# Editing an antibody against glycine cleavage system H protein

The starting design was an antibody Fv modelled against the glycine cleavage system H protein of *Chlorobium phaeobacteroides*. Every structure and outcome here is a model's prediction, untested by experiment.

Target sequence: MNFPDDLRYTSDHEWVKVLDDGKVRVGITDFAQSELGDIVFVETKPVGTVLKQQDIFGTVEAVKTVADLFAPVTGKINAVNDALDAAEIVNSSPYDEGWMIEIIVDDPEQVNALMTVQEYKKTVGE

Starting design: VH: QVQLVQSGAEVKKPGASVKVSCKAFGYDLHYPKMHWVRQAPGQGLEWVGWIEPGSGYTNYAQKFQGRVTMTRDTSISTAYMELSRLRSDDTAVYYCARAEFMTHSIAIWGQGTMVTVSS VL: DIQMTQSPSSVSASVGDRVTIACRASESIGKHLNWYQQRPGKAPQLLIYAARRLQSGVPSRFSGSGSGTDFTLTINSLQPEDFATYYCQQSYSNPLTFGGGTKLEIK

Here is the predicted structure of the unmutated complex.
């Protein structure tokens, strides 16, 4: 199980990568994709959507279940990963090719308050 | 077999507070959200809020903001809901209920705790 | 807040009937709609999640459909144990909200 130490995490199993210009990328962790199993469909809200922290930004359909995707921070969706039509990239490359949305962050302190890798590992029992 | 067991019925006077407990069995009280939902006699279901037990983060329905506090003690697998400045229309059955993994779909419900507020 | 409107508020039906309960959201919620059954004196039980997926252990005579704002719960070949109140609930955004309920009376 891989948990990059340069990311921030949520208790809803999203990871957050800080980018330039007040933007972040968001996806689900290796733990989450392993628990969900084979992912067959990813749906996100469109570019321009305004999200409040903890709002649903999308849905993952796996063979055996359906999961919700929760906004880690308040902001506006700046980009959606078009490669998600091949939903299995979320299983094979959750931290790289399998990113889901990019958010223009309203409050940078929300990012700073997110879990470190050590806190997330403790939460999932790693 | 996952189970939620709540504290017993309470009778309170207006202006008092009540703290309802919800003990979890059969799973780790950390990351499925714990919801609190109430139901006044003969009425429908009303969402009070949720707590994420691992982080302690909460989200409350606006009408309860400032009167409700949701907490947990993960060392004893117990979630709590405290409602202050009680009034007669807070009379209801209060349920704790656990969400499914990465959802707000609520599959596991406690048995409910009747809270009666009367002078 | 997203308002959930259920109809009808009550329905009487016979064993073996097909019953349909409607739920409307005040704005689009995609597929983020759950259905619960509450028998008298009991806690609610999840029946349907993600608009159409059956919860484990739920009989196949229950089905859900819809997307966006309009949703239905269908019970085929109604059984005596289906006497209960049914609630829809949106899981799309906080605050989570329930419909007002539909009381199903057998006979």
């Amino acid at each position: 199980m891989n948990f990059p130490d340069d990311l921030r995490y949520t208790s809803d199993h999203e990871w957050v990568k800080v980018l330039d210009d007040g933007k972040v990328r968001v996806g689900i962790t290796d733990f989450a994709q392993s628990e969900l199993g084979d992912i067959v469909f990813v749906e996100t809200k469109p570019v321009g959507t305004v999200l409040k922290q903890q709002d649903i930004f999308g849905t993952v359909e796996a063979v055996k279940t359906v999961a919700d995707l929760f906004a880690p921070v308040t902001g506006k969706i700046n980009a959606v990963n078009d490669a998600l039509d091949a939903a299995e990239i979320v299983n094979s490359s959750p931290y790289d090719e399998g990113w889901m949305i990019e958010i223009i962050v309203d409050d940078p302190e929300q990012v700073n308050a997110l879990m470190t890798v050590q806190e997330y590992k403790k939460t999932v029992g790693e | 077999q996952v189970q939620l067991v709540q504290s017993g019925a309470e009778v309170k006077k207006p202006g008092a507070s009540v703290k309802v407990s919800c003990k979890a069995f059969g799973y780790d009280l950390h990351y499925p959200k714990m919801h609190w939902v109430r139901q006044a006699p003969g009425q429908g279901l009303e969402w009070v809020g949720w707590i994420e037990p691992g982080s302690g983060y909460t989200n409350y329905a606006q009408k309860f903001q400032g009167r409700v506090t949701m907490t947990r003690d993960t060392s004893i697998s117990t979630a709590y809901m405290e409602l202050s400045r009680l009034r007669s229309d807070d009379t209801a059955v209060y349920y704790c209920a656990r969400a499914e993994f990465m959802t707000h779909s609520i599959a596991i419900w406690g048995q409910g705790t009747m809270v009666t507020v009367s002078s | 807040d997203i308002q959930m409107t259920q109809s009808p508020s009550s329905v009487s039906a016979s064993v073996g009937d097909r019953v349909t309960i409607a739920c409307r959201a005040s704005e689009s919620i995609g597929k983020h709609l759950n259905w619960y059954q509450q028998r008298p004196g009991k806690a609610p039980q999840l029946l349907i999640y993600a608009a159409r997926r059956l919860q484990s252990g739920v009989p196949s005579r229950f089905s859900g459909s819809g997307s966006g704002t309009d949703f239905t719960l269908t019970i085929n070949s109604l059984q005596p144990e289906d006497f209960a109140t049914y609630y829809c609930q949106q899981s799309y955004s906080n605050p989570l909200t329930f419909g007002g309920g539909t009381k199903l009376e057998i006979k």

Residues are numbered sequentially along each chain, not by an antibody scheme. In CDR-H3, heavy-chain Phe101 nestled among target His13, Phe31, Glu35 and Leu36, while heavy-chain Met102 paired its backbone with that of target Asp68. Heavy-chain Lys33 formed a salt bridge with target Asp12, and light-chain Tyr49, Ala50 and Arg53 gathered around target Val66.

## 1. Heavy-chain Phe101→Leu + light-chain Tyr92→Glu

This mutant replaced the phenylalanine beside target Phe31 and Leu36, along with a tyrosine resting on target Lys45. Edited this way, the antibody was predicted to bind far less strongly.

No reliable pose emerged. Lost aromatic packing is a plausible cause, but either edit could have been responsible.

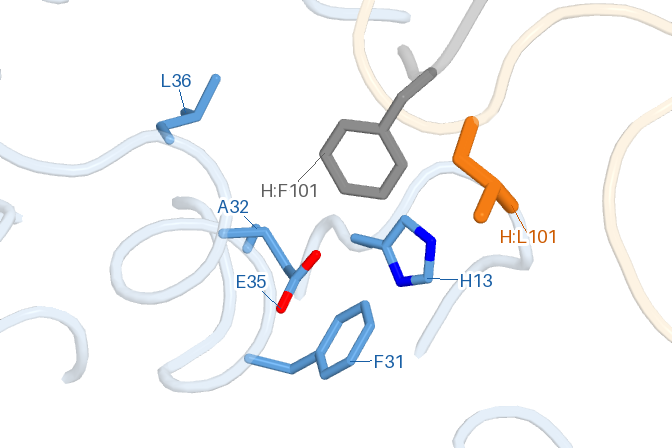
Heavy-chain Phe101→Leu, with the old side chain gray, the new one orange, and target His13, Phe31, Ala32, Glu35 and Leu36 blue. Throughout, dashed lines are the polar contacts of just the one model drawn; a bond that most other predictions lack is treated as absent in the text.

## 2. Heavy-chain Tyr31→Ser + Thr103→Tyr

Heavy-chain Tyr31 lay against target His13 and Thr123, while heavy-chain Thr103 grazed the target strand around Ala67. Introduced together, the edits were a neutral change for predicted binding and were left behind.

The serine hydrogen-bonded to target His13, and the new tyrosine covered target Val66, Ala67 and Asp68. Hydrogen bonds to target Ser11 and Thr59 disappeared elsewhere, perhaps cancelling those gains.

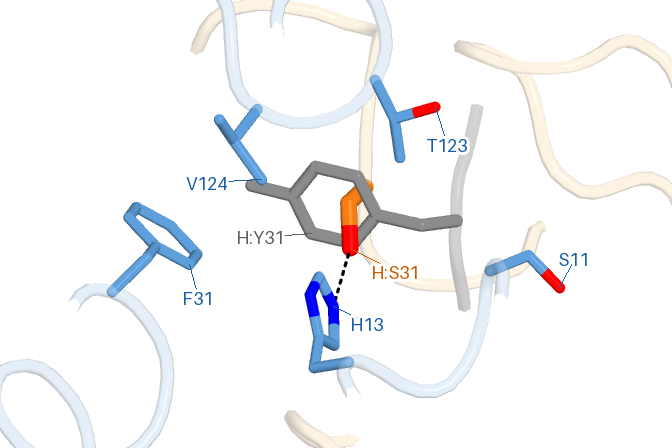
Heavy-chain Tyr31→Ser near target Ser11, His13, Phe31 and Thr123.

## 3. Light-chain Lys31→Arg + His32→Lys

The old lysine only brushed target Glu61, and the histidine hydrogen-bonded to target Thr59 and Asp68. Following the edits, modelled binding was essentially unaltered, so the start remained the working design.

The arginine formed a salt bridge with target Glu61, and the new lysine formed one with target Asp68 while keeping the Thr59 bond. Positive charge suits this acidic patch, but the cost of shedding water may have offset the benefit.

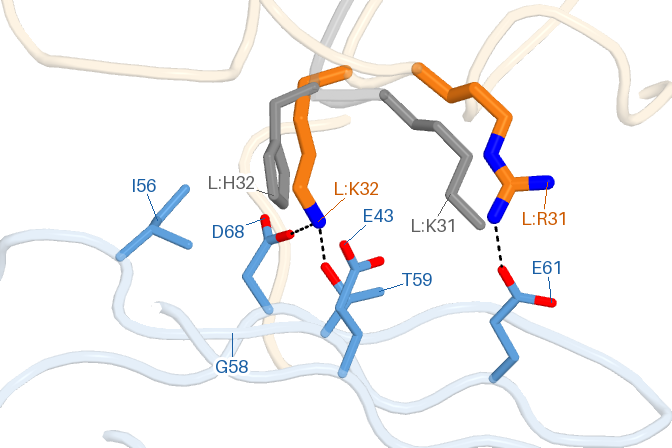
Light-chain Lys31→Arg + His32→Lys near target Glu43, Thr59, Glu61 and Asp68.

## 4. Heavy-chain Glu52→Leu + Phe101→Val

The glutamate hydrogen-bonded to target Ser11, and the phenylalanine sat between target His13 and the helix carrying Leu36. Per the model, this pair probably impaired recognition severely, and it was dropped.

The antibody could not be placed with confidence. Valine may be too short to stand in for the ring, though removing the glutamate could also have mattered.

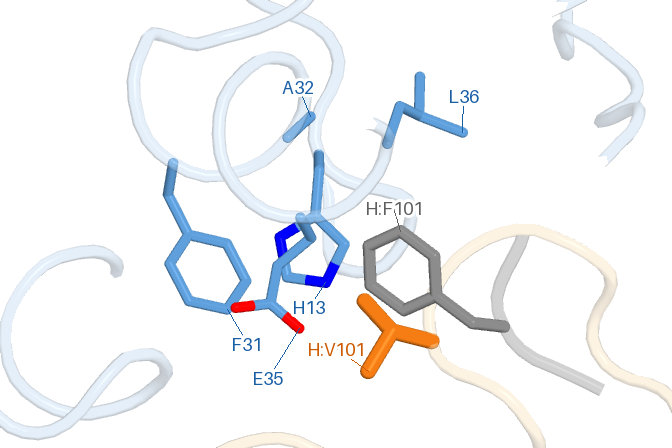
Heavy-chain Phe101→Val beside target His13, Phe31, Glu35 and Leu36.

## 5. Heavy-chain Glu52→Leu + Phe101→Ser

Here the same Ser11-bound glutamate became leucine, while the ring against the target helix became a small polar group. The bottom line was much poorer predicted binding, and the working design stood.

The leucine settled against target Gln54, and the serine scarcely reached target His13. The salt bridge to target Asp12 and the backbone bond to target Asp68 both went, suggesting that the damage spread beyond the edited sites.

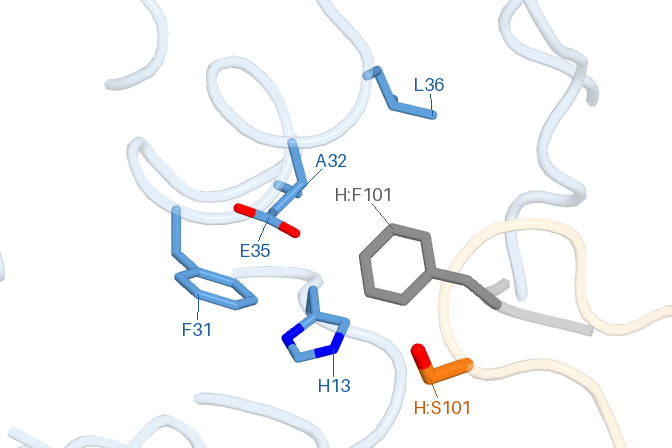
Heavy-chain Phe101→Ser beside target His13, Phe31, Glu35 and Leu36.

## 6. Heavy-chain Glu52→Gln + Met102→Lys

The glutamate bonded to target Ser11, and the methionine side chain touched target His13, Ala32 and Ala67. With these edits, the antibody was expected to bind slightly more strongly, and this mutant became the working design.

The glutamine hydrogen-bonded to target Asp12. The lysine kept the backbone pairing with target Asp68, added hydrogen bonds to the backbones of target Asp12 and Asp68, and formed a salt bridge with target Glu14. Removing a negative charge and adding a positive one both plausibly suit this acidic surface, so neither edit can take sole credit.

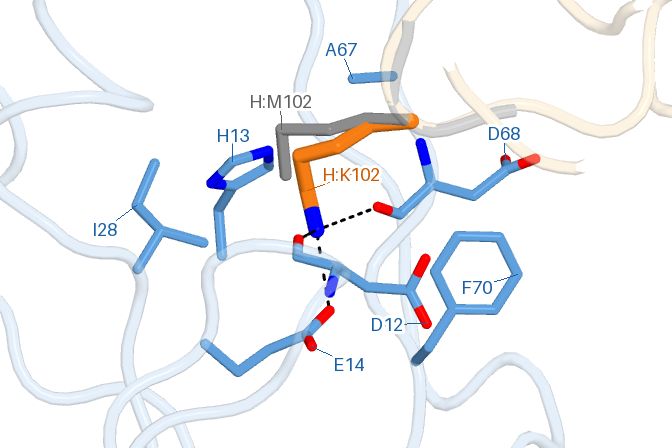
Heavy-chain Met102→Lys among target Asp12, His13, Glu14 and Asp68.

## 7. Heavy-chain Lys33→Tyr + Tyr57→His

The lysine formed a salt bridge with target Asp12, while the old tyrosine skimmed target Gln53, Gln54 and Ala113. Introduced into the working design, the pair was neutral for computed binding and was not kept.

The new tyrosine hydrogen-bonded to target Asp12 and leaned on target Phe70, and the histidine bonded to target Gln54. These contacts may have roughly repaid the lost salt bridge.

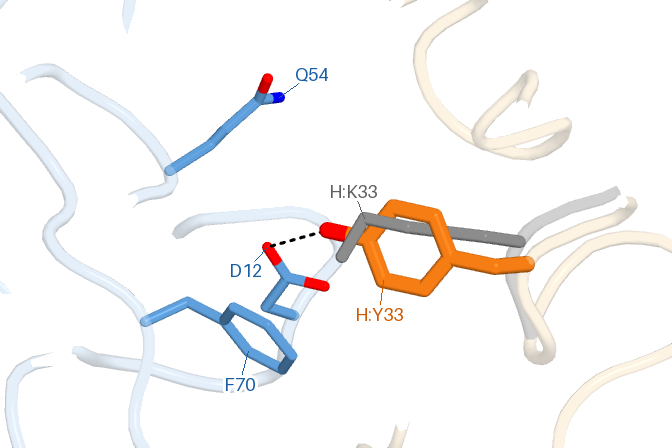
Heavy-chain Lys33→Tyr with target Asp12, Gln54 and Phe70.

## 8. Heavy-chain Gln52→Leu + light-chain Lys31→Tyr

The glutamine touched target Ser11 and bonded to target Asp12, and the lysine now had a salt bridge with target Glu61. After the edits, predicted binding was about the same, and neither was carried forward.

The leucine rested on target Ser11 and Asp12, and the tyrosine hydrogen-bonded to target Thr59, apparently an even trade. Tolerance of leucine here points to heavy-chain Phe101 as the costlier loss in mutants 4 and 5, although the background differed.

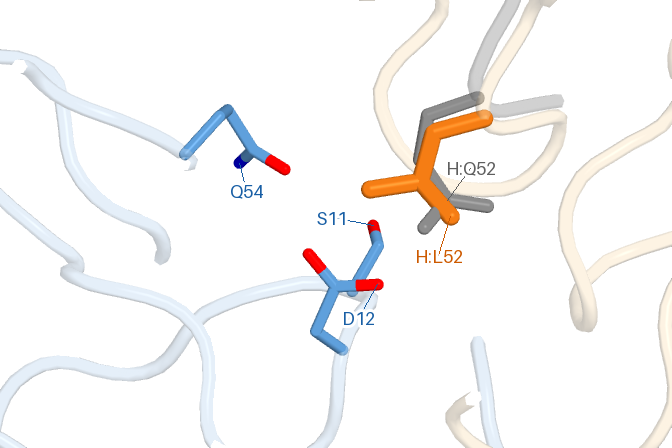
Heavy-chain Gln52→Leu with target Ser11, Asp12 and Gln54.

## 9. Heavy-chain Ser55→Lys + Phe101→Trp

The serine made only glancing contact with target Ser11 and Met115, while the phenylalanine fitted against target His13, Phe31, Ala32, Glu35 and Leu36. According to the model, the edits probably impaired recognition greatly, and they were discarded.

There was no trustworthy pose to inspect. Tryptophan may be too bulky for the phenylalanine's niche, but the new lysine cannot be ruled out.

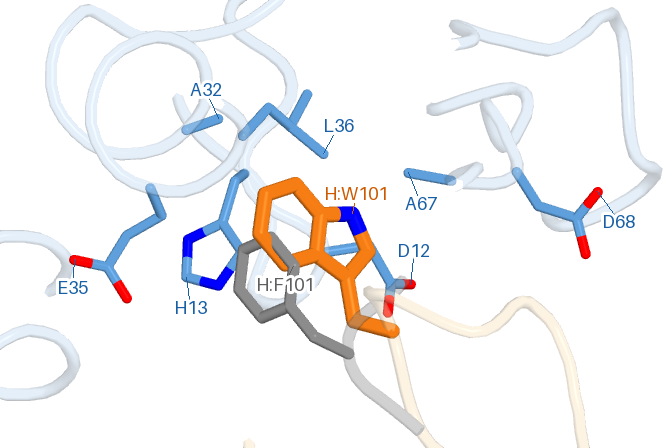
Heavy-chain Phe101→Trp among target His13, Ala32, Glu35, Leu36 and Ala67.

## 10. Light-chain His32→Trp

In the working design, this histidine hydrogen-bonded to target Asp68. The verdict was far poorer predicted binding, so histidine stayed.

Tryptophan kept that bond and spread over target Ile56, Gly58 and Thr59, while contacts with target Ala32 and Lys45 vanished elsewhere. The contacts alone do not explain so large a drop. Since flexible lysine was tolerated in mutant 3, rigid bulk may be the problem.

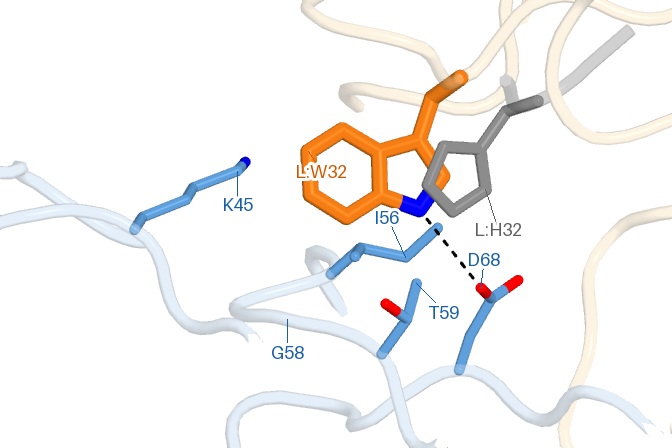
Light-chain His32→Trp near target Lys45, Ile56, Gly58, Thr59 and Asp68.

## 11. Heavy-chain Tyr57→Ile

This tyrosine hovered at the edge of target Gln53, Gln54 and Ala113. Given isoleucine instead, the antibody was predicted to bind more strongly, and the edit joined the working design.

The isoleucine tucked against both target glutamines, and heavy-chain Tyr31 gained contact with target Ser11, His13 and Thr123. A compact aliphatic group may fit here better than a ring, consistent with the neutral mutant that carried histidine.

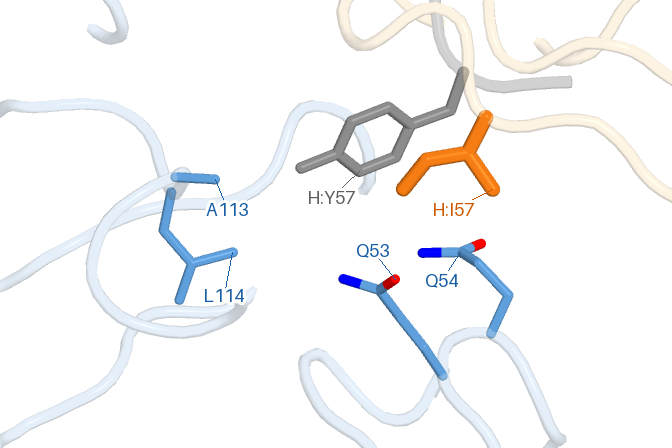
Heavy-chain Tyr57→Ile beside target Gln53, Gln54, Ala113 and Leu114.

## 12. Heavy-chain Tyr31→Lys + light-chain Gly30→Asp

The tyrosine touched target Ser11, His13 and Thr123, whereas the glycine had no stable partner. Together, the edits were a neutral change for modelled binding and were set aside.

Both new side chains hardly met the target. The pose shifted and brought heavy-chain His30 against target Phe31 and Glu35, possibly compensating for the missing tyrosine.

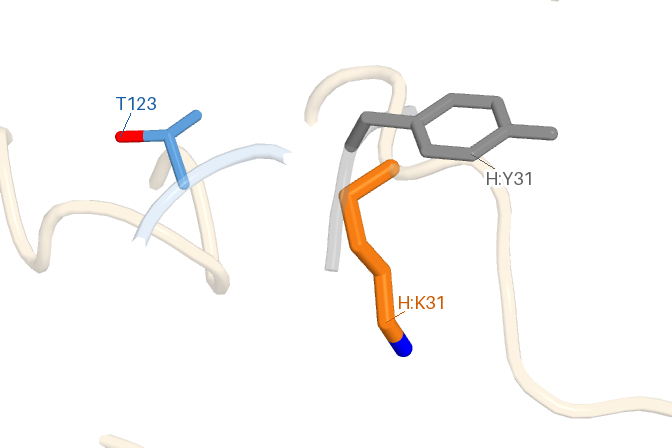
Heavy-chain Tyr31→Lys near target Thr123, with the old binder laid onto the new pose.

## 13. Heavy-chain Lys102→Val

The lysine held target Glu14 in a salt bridge and bonded to the backbones of target Asp12 and Asp68. Following the edit, computed binding was sharply reduced, so lysine was retained.

Valine lost those bonds and lay against target Glu35 and Leu36 instead, and heavy-chain Lys33 lost its salt bridge with target Asp12. Uncharged methionine had served reasonably here, so valine's short, branched shape probably mattered beyond the loss of charge.

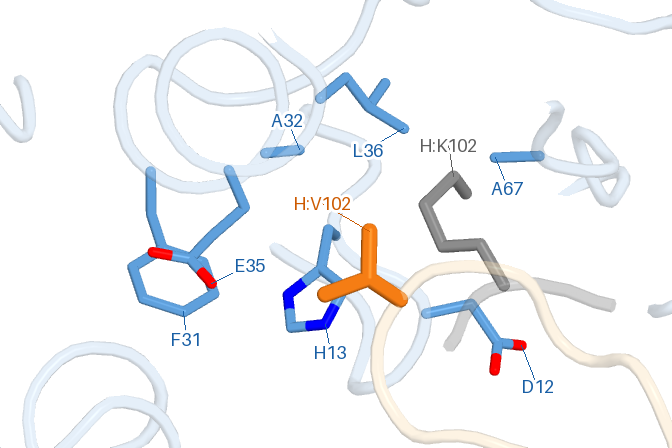
Heavy-chain Lys102→Val with target Asp12, His13, Glu35, Leu36 and Ala67.

## 14. Light-chain Arg53→Asn + Tyr92→Gln

The arginine formed a salt bridge with target Glu61 and contacted target Ala62, Thr65 and Val66. The tyrosine by now only brushed target Lys45 and Ile56. Per the model, the pair probably enhanced recognition slightly, and both edits entered the working design.

The asparagine made no lasting contact, but the glutamine hydrogen-bonded to target Lys45 and the backbone of target Ile56. Those bonds may have outweighed the arginine's lost contacts, though neither edit was tried alone.

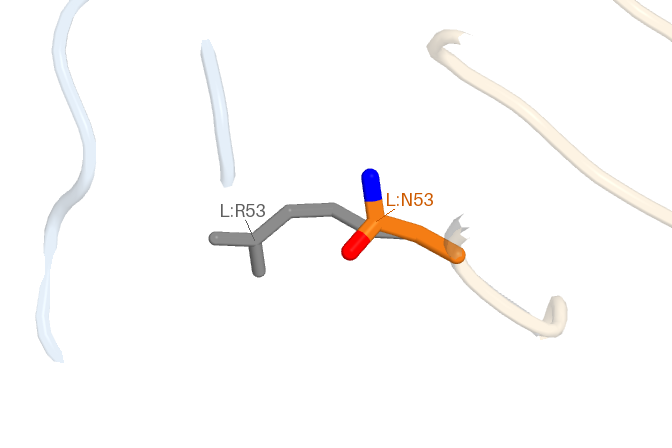
Light-chain Arg53→Asn, with the old binder laid onto the new pose and no target residue close enough to draw.

## 15. Light-chain Ser93→Asn

This serine hydrogen-bonded to target Lys52 and Asp55. The upshot was much poorer predicted binding, and the edit was rejected.

Asparagine held on to target Asp55 but not Lys52, and light-chain Lys31 lost a salt bridge with target Glu43. The small hydroxyl may fit between its partners in a way that the longer amide cannot.

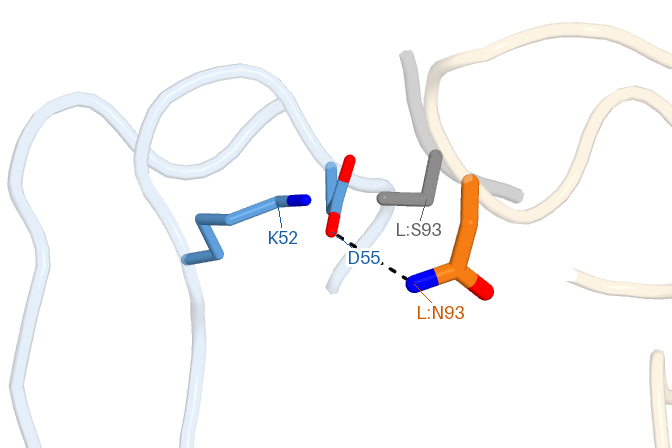
Light-chain Ser93→Asn with target Lys52 and Asp55.

## What this target wants

The best design was mutant 14, carrying heavy-chain Glu52→Gln + Tyr57→Ile + Met102→Lys and light-chain Arg53→Asn + Tyr92→Gln. Its predicted binding was far better than the start's, and its interface was modelled with confidence.

Final design: VH: QVQLVQSGAEVKKPGASVKVSCKAFGYDLHYPKMHWVRQAPGQGLEWVGWIQPGSGITNYAQKFQGRVTMTRDTSISTAYMELSRLRSDDTAVYYCARAEFKTHSIAIWGQGTMVTVSS VL: DIQMTQSPSSVSASVGDRVTIACRASESIGKHLNWYQQRPGKAPQLLIYAARNLQSGVPSRFSGSGSGTDFTLTINSLQPEDFATYYCQQSQSNPLTFGGGTKLEIK

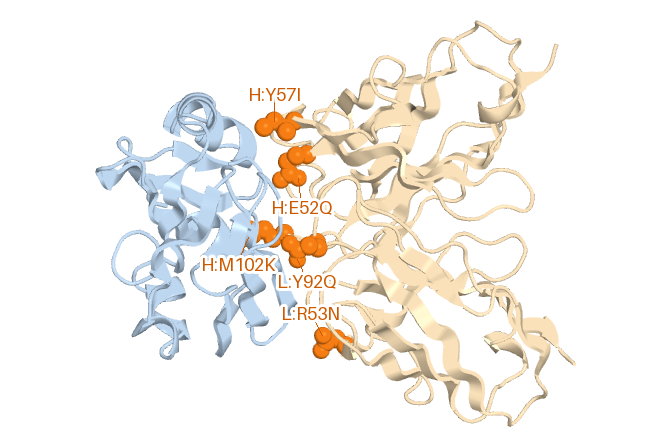
The final complex, with the target pale blue, the binder pale orange and the side chains that differ from the start as orange spheres.

The predictions favor an interface built on CDR-H3. Heavy-chain position 101 appears to want phenylalanine against target His13 and the neighboring helix: every mutant that replaced it fared far worse, although each carried a second edit. Heavy-chain position 102 favors a long, unbranched side chain that preserves the backbone pairing with target Asp68, with lysine also reaching target Glu14.

Around that core, the models favor isoleucine at heavy-chain position 57, against target Gln53 and Gln54. They also favor polar CDR-L3 residues: serine at light-chain position 93 for target Lys52 and Asp55 and, less certainly, glutamine at light-chain position 92. Heavy-chain positions 31, 33 and 52 and light-chain position 31 were more forgiving.

The predictions argue against resizing heavy-chain Phe101, putting valine at heavy-chain position 102, placing tryptophan at light-chain position 32 or enlarging light-chain Ser93 to asparagine.